Student: The target is an Imm33 domain-containing immunity protein from Cobetia: MVLSELQIAMCEKHDAEYKPCMLSEIAGVAIDTVGLQPIQGVRLEGVKGETGWYLWAGDYSDTDDFFKPVHLEHIDKFFPEVKSYLGLGAGYKFIIDDEGYEDVWYEGCS

The starting antibody Fv is: VH: EVQLVESGGNLVQPGGSLRLSCEVSGFTGGPFFSSWVRQAPGQGLEWLSIISKLGGTDYAESVKDRFTISRPDSKNTLYLQMNSLRAEDTGTYFCARSLLPGGPLFVVWGQGTTVTVSS VL: DIQMTQSPSSLSASVGDRVTITCQASQDDDSNLNWYQQKPGKAPKLLIYGAKNRHTGVSSKFSGSGSGTHFTLTISSLQPEDIATYYCQQEYYLEGSFGGGTKVEIK

Where do they meet?

Tutor: VH CDR-H1 lies against target V42, L44 to V47, Y54, Y60 and D62, while CDR-H2 meets target A27, G28, E50, Y54 and F67. VL Y49 rests on target G108 and C109. Numbering is sequential along each chain. All structures and effects here are model-based predictions, untested by experiment.

Student: What does the first step, VH P31L with G56D, do?

Tutor: VH P31 nestles among target V42, L44, Y54 and Y60, and the VH G56 backbone hydrogen-bonds to target E50. The pair is predicted to impair binding severely, leaving no reliable pose. Losing proline's shape or putting an acid near E50 could be responsible.

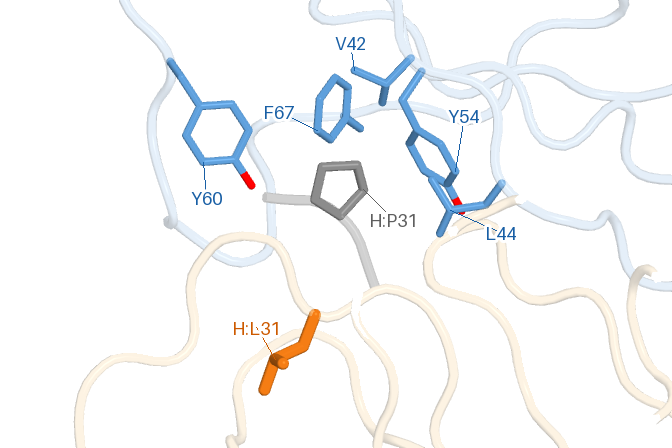
VH P31L overlaid on the parent's pose by target V42, L44, Y54 and Y60, with the old side chain gray, the new orange and the target blue. Only one of the repeated predictions is pictured each time, with dashes for its possible hydrogen bonds; some don't hold up in repeat predictions, and the text doesn't count them.

Student: And VH G29L with P31I?

Tutor: VH G29 grazes target Y60 and D62, while VH P31 occupies that hydrophobic patch. The modelled interaction gets much weaker, with no dependable placement. Glycine and proline both shape loops, so either loss might matter.

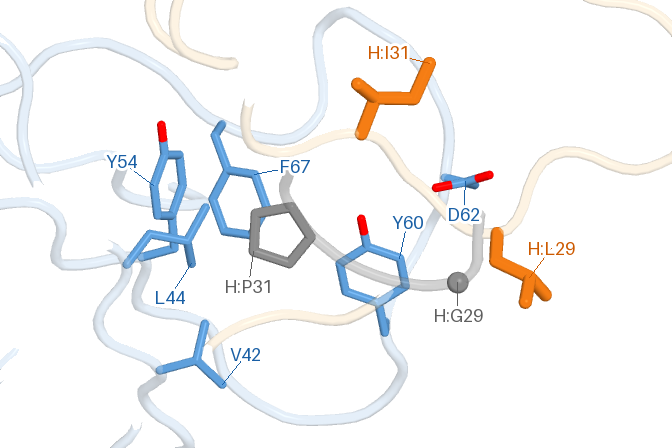
VH G29L and P31I overlaid on the parent's pose by target L44, Y54, Y60 and D62.

Student: What about VH L54F?

Tutor: The leucine sits against target A27, G28, E50, Y54 and F67. Predicted binding falls sharply, and the pose becomes uncertain. A rigid ring probably fits this space poorly.

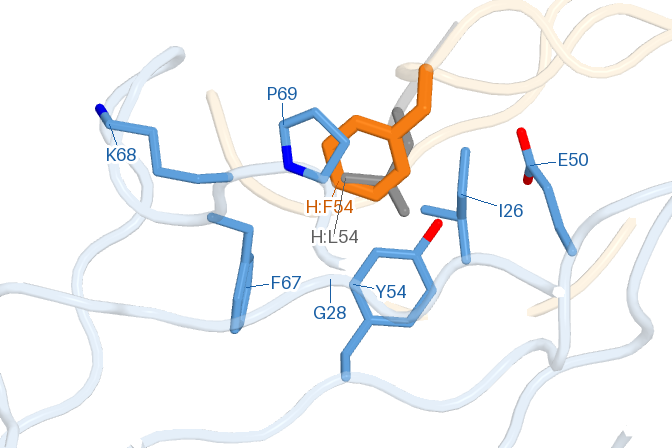
VH L54F beside target G28, E50, Y54 and F67.

Student: VH P31F on its own?

Tutor: This replaces the proline touching target V42, L44, Y54 and Y60, and the modelled interaction gets weaker. The pose shifts, leaving VH F31 just brushing target D64. VH F32 now meets target Y54 and Y60, and VH G30 bonds to target D62, but VH F27 and T28 lose D62 and VH F33 loses target E45. The ring apparently cannot take proline's place.

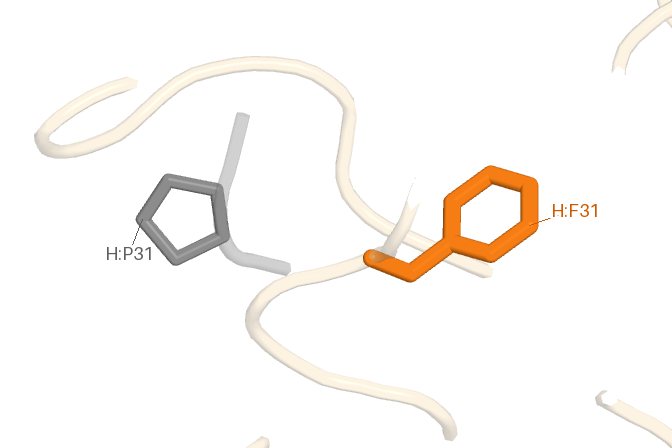
VH P31F, with the parent overlaid on the new pose and no target residue near enough to draw.

Student: And VH P31R?

Tutor: Giving up the same proline contacts for arginine is predicted to impair binding greatly. No credible pose emerges; a long, charged side chain likely suits this hydrophobic patch badly.

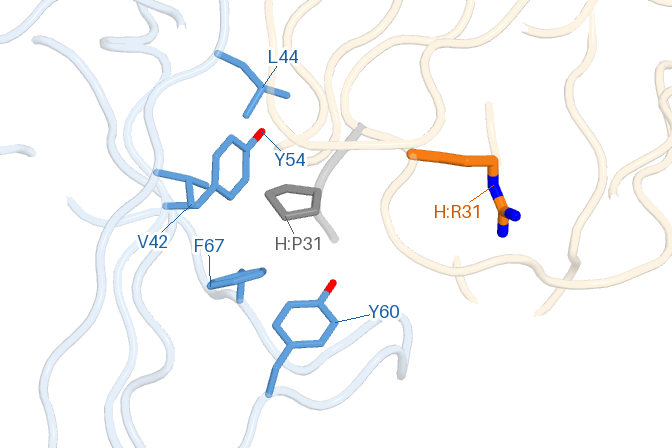
VH P31R overlaid on the parent's pose by target V42, L44, Y54 and Y60.

Student: How does VH I50T fare?

Tutor: The isoleucine only skims target V47. The modelled interaction becomes much weaker, without a reliable pose. So slight a contact doesn't explain that; perhaps isoleucine supports the neighboring loops.

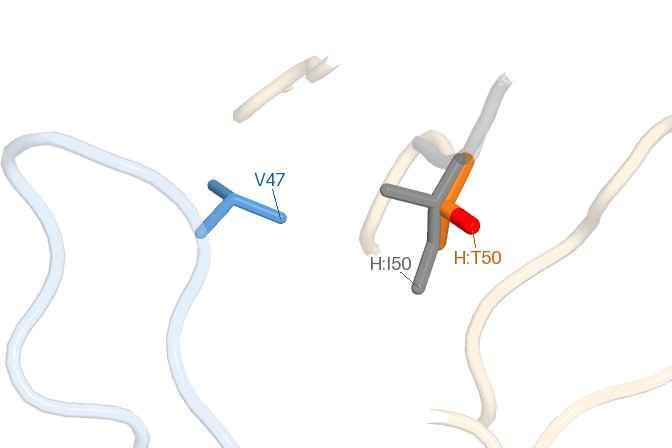
VH I50T overlaid on the parent's pose by target V47.

Student: What does VH L54K do?

Tutor: It removes the leucine lying on target A27, G28, E50, Y54 and F67. Predicted binding drops steeply, and no placement is trustworthy. Burying a charge probably costs more than E50 can repay.

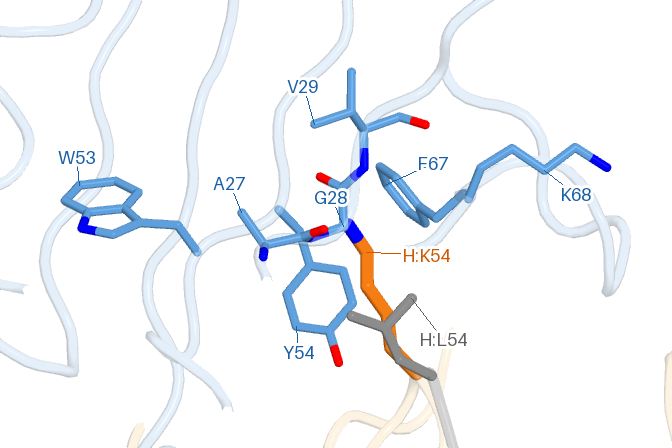
VH L54K overlaid on the parent's pose by target A27, G28, Y54 and F67.

Student: VH G30P?

Tutor: The glycine lightly touches target Y60 and D62. This change is predicted to impair binding. The new proline meets target T63 and D64, and VL Y49 gains target S110, but VH F27 and T28 lose target D62, and VH P31 loses target Y60. Proline may bend the loop away from those partners.

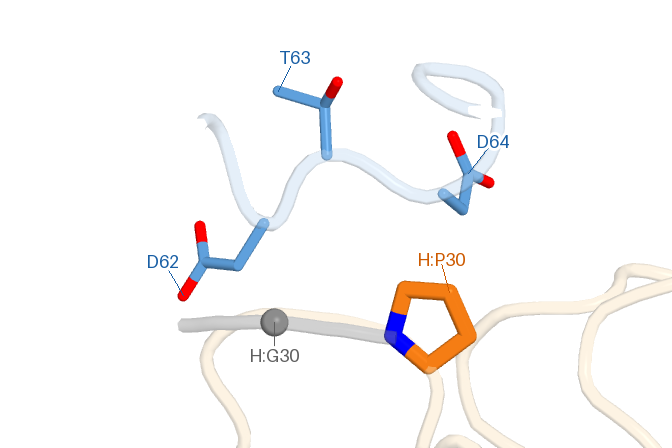
VH G30P by target D62, T63 and D64, with the parent overlaid on the new pose.

Student: What about VL D30S?

Tutor: The aspartate has no consistent target contact. Predicted binding is essentially unchanged. Serine merely grazes target E17, suggesting a peripheral position, and the parent stays.

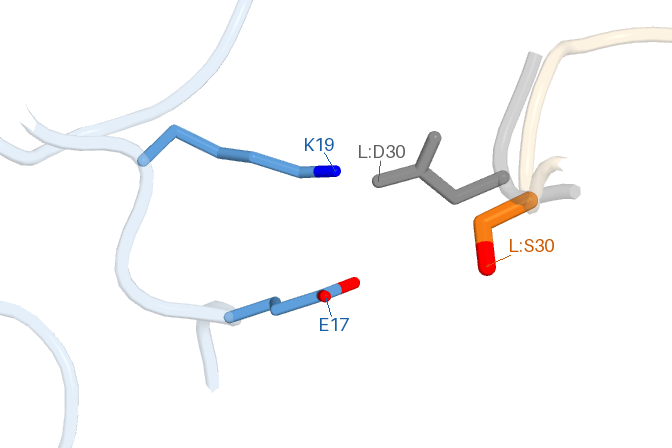
VL D30S near target E17 and K19.

Student: And VH K53R?

Tutor: The lysine rests on target Y54. The modelled interaction stays about level. Arginine keeps Y54, reaches target F67, and hydrogen-bonds to target Y60 and the T63 backbone. The cost of shedding water may offset those gains. It isn't kept.

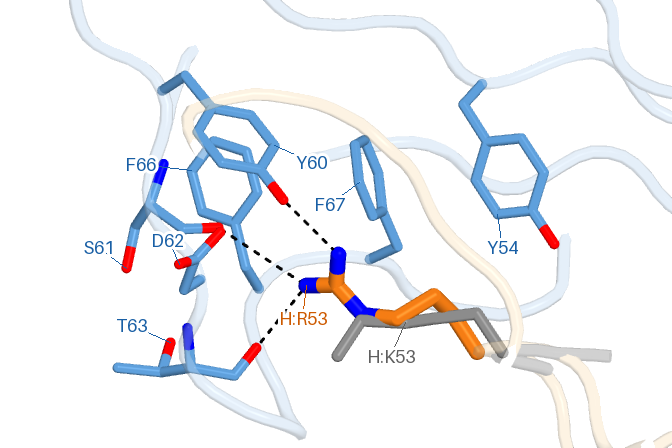
VH K53R among target Y54, Y60, T63 and F67.

Student: How about VH L54W?

Tutor: Again the leucine against target A27, G28, E50, Y54 and F67 goes. The modelled interaction gets far weaker, with no convincing pose. Taken with phenylalanine and lysine, this suggests that both size and nonpolar character matter.

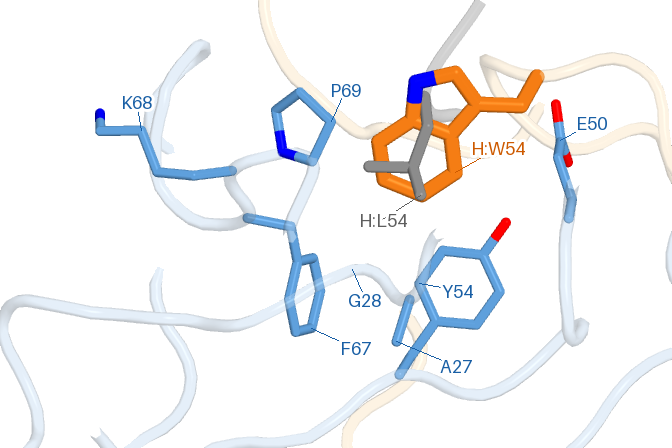
VH L54W beside target A27, G28, E50, Y54 and F67.

Student: What happens with VH D58H?

Tutor: The aspartate makes no lasting target contact. The change is predicted to improve binding and joins the parent. Histidine has no steady contact either, but VH P101 gains a backbone-to-backbone hydrogen bond with target E45, while VH P31 loses target V42. The effect seems indirect, possibly from removing negative charge near an acidic site.

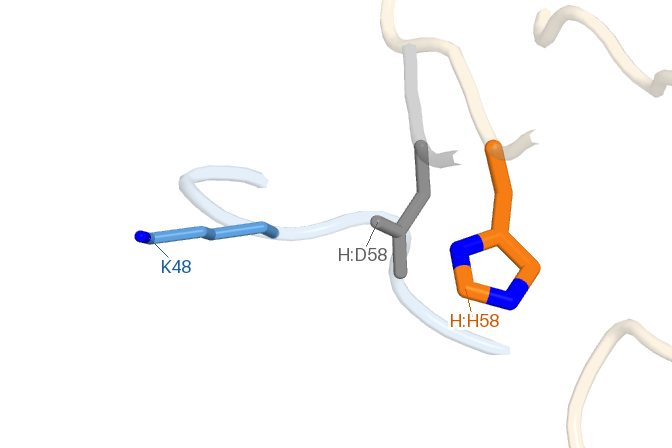
VH D58H near target K48.

Student: And VH L100P with G102N?

Tutor: In CDR-H3, L100 contacts target V42, L44, K93 and E107, and VH G102 brushes target L44 and E45. The modelled interaction gets stronger, so both carry forward. VH P100 keeps only L44, VH N102 meets target C109, and VH P31 loses a contact with target F67. Proline may stiffen the loop, but neither change can be credited alone.

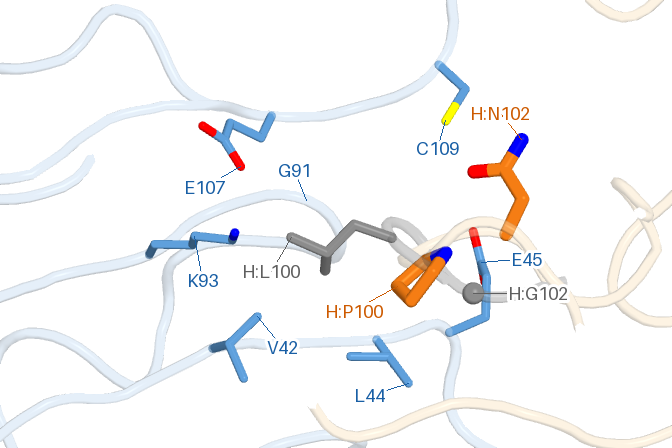
VH L100P and G102N by target L44, E45, K93, E107 and C109.

Student: What does VH P104L do?

Tutor: This proline has no regular partner on the target. Predicted binding improves, making this the parent. Leucine has no such partner either, but the backbones of VH G103 and VL Y93 now hydrogen-bond to target E45. A freer loop may allow this, apparently outweighing the approach of acidic VL E91 to E45.

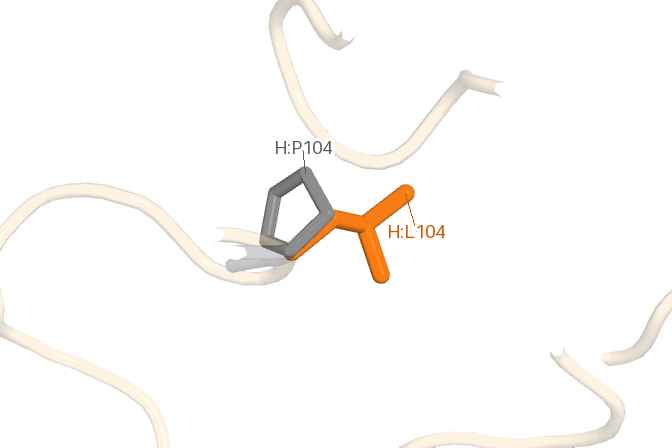
VH P104L, with no target residue near enough to draw.

Student: VH G29L by itself?

Tutor: In this parent, the glycine's backbone hydrogen-bonds to target D62. Leucine is predicted to impair binding heavily, leaving the pose unresolved. The turn probably needs glycine's flexibility or small size, so the earlier paired step cannot be blamed on VH P31I alone.

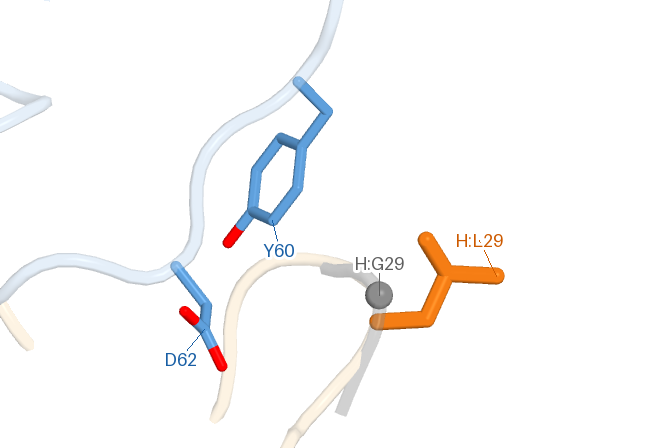
VH G29L beside target Y60 and D62.

Student: And VH F33H with G56D?

Tutor: VH F33 lies on target L44 and V47, and the VH G56 backbone bonds to target E50. The modelled interaction weakens greatly, with no dependable pose. Lost hydrophobic contact or repulsion from E50 could explain it; neither change is isolated.

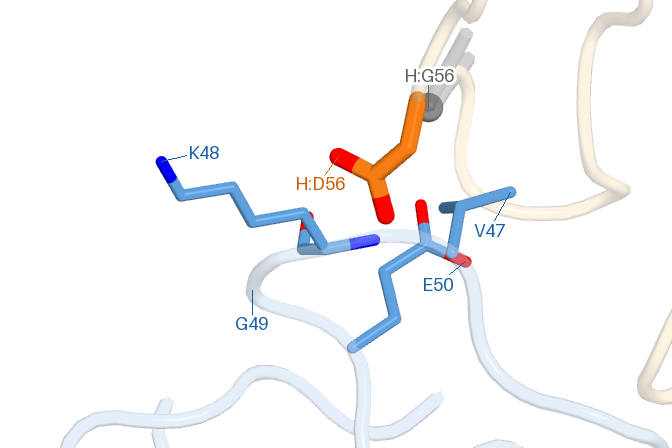
VH G56D overlaid on the parent's pose by target V47, K48, G49 and E50.

Student: Which design comes out best?

Tutor: The one carrying VH D58H, L100P, G102N and P104L, predicted to bind far better than the start, with a confidently modelled interface: VH: EVQLVESGGNLVQPGGSLRLSCEVSGFTGGPFFSSWVRQAPGQGLEWLSIISKLGGTHYAESVKDRFTISRPDSKNTLYLQMNSLRAEDTGTYFCARSLPPNGLLFVVWGQGTTVTVSS VL: DIQMTQSPSSLSASVGDRVTITCQASQDDDSNLNWYQQKPGKAPKLLIYGAKNRHTGVSSKFSGSGSGTHFTLTISSLQPEDIATYYCQQEYYLEGSFGGGTKVEIK

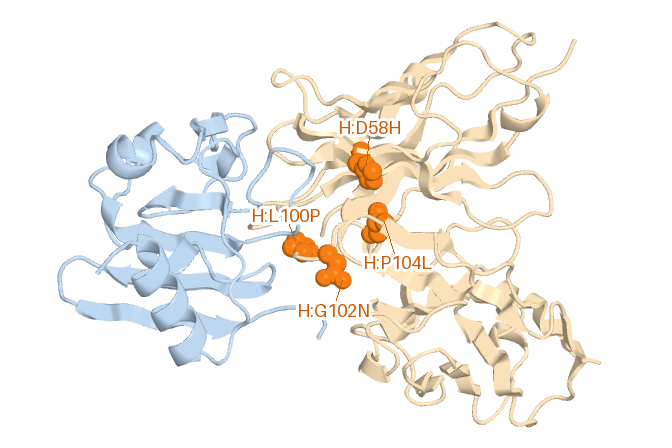
The final complex, with the target pale blue, the binder pale orange and changed side chains as orange spheres.

Student: So what does this target want?

Tutor: The predictions favor compact nonpolar side chains in two places: proline at VH 31 against target V42, L44, Y54 and Y60, and leucine at VH 54 against target A27, G28, Y54 and F67. They also favor keeping VH I50, and glycines at VH 29 and 30, where the loop bonds to target D62 and Y60.

The best model retains aromatic VH F33 on target L44 and V47, and small VH S52 and G56 bonding to target E50. It has histidine rather than aspartate at VH 58, and its CDR-H3 and VL Y93 offer backbone hydrogen bonds to target E45. The predictions argue against aromatic or positively charged residues at VH 31 and 54 and, less certainly, an acid at VH 56. Extra contacts alone, as with VH K53R, need not improve predicted binding.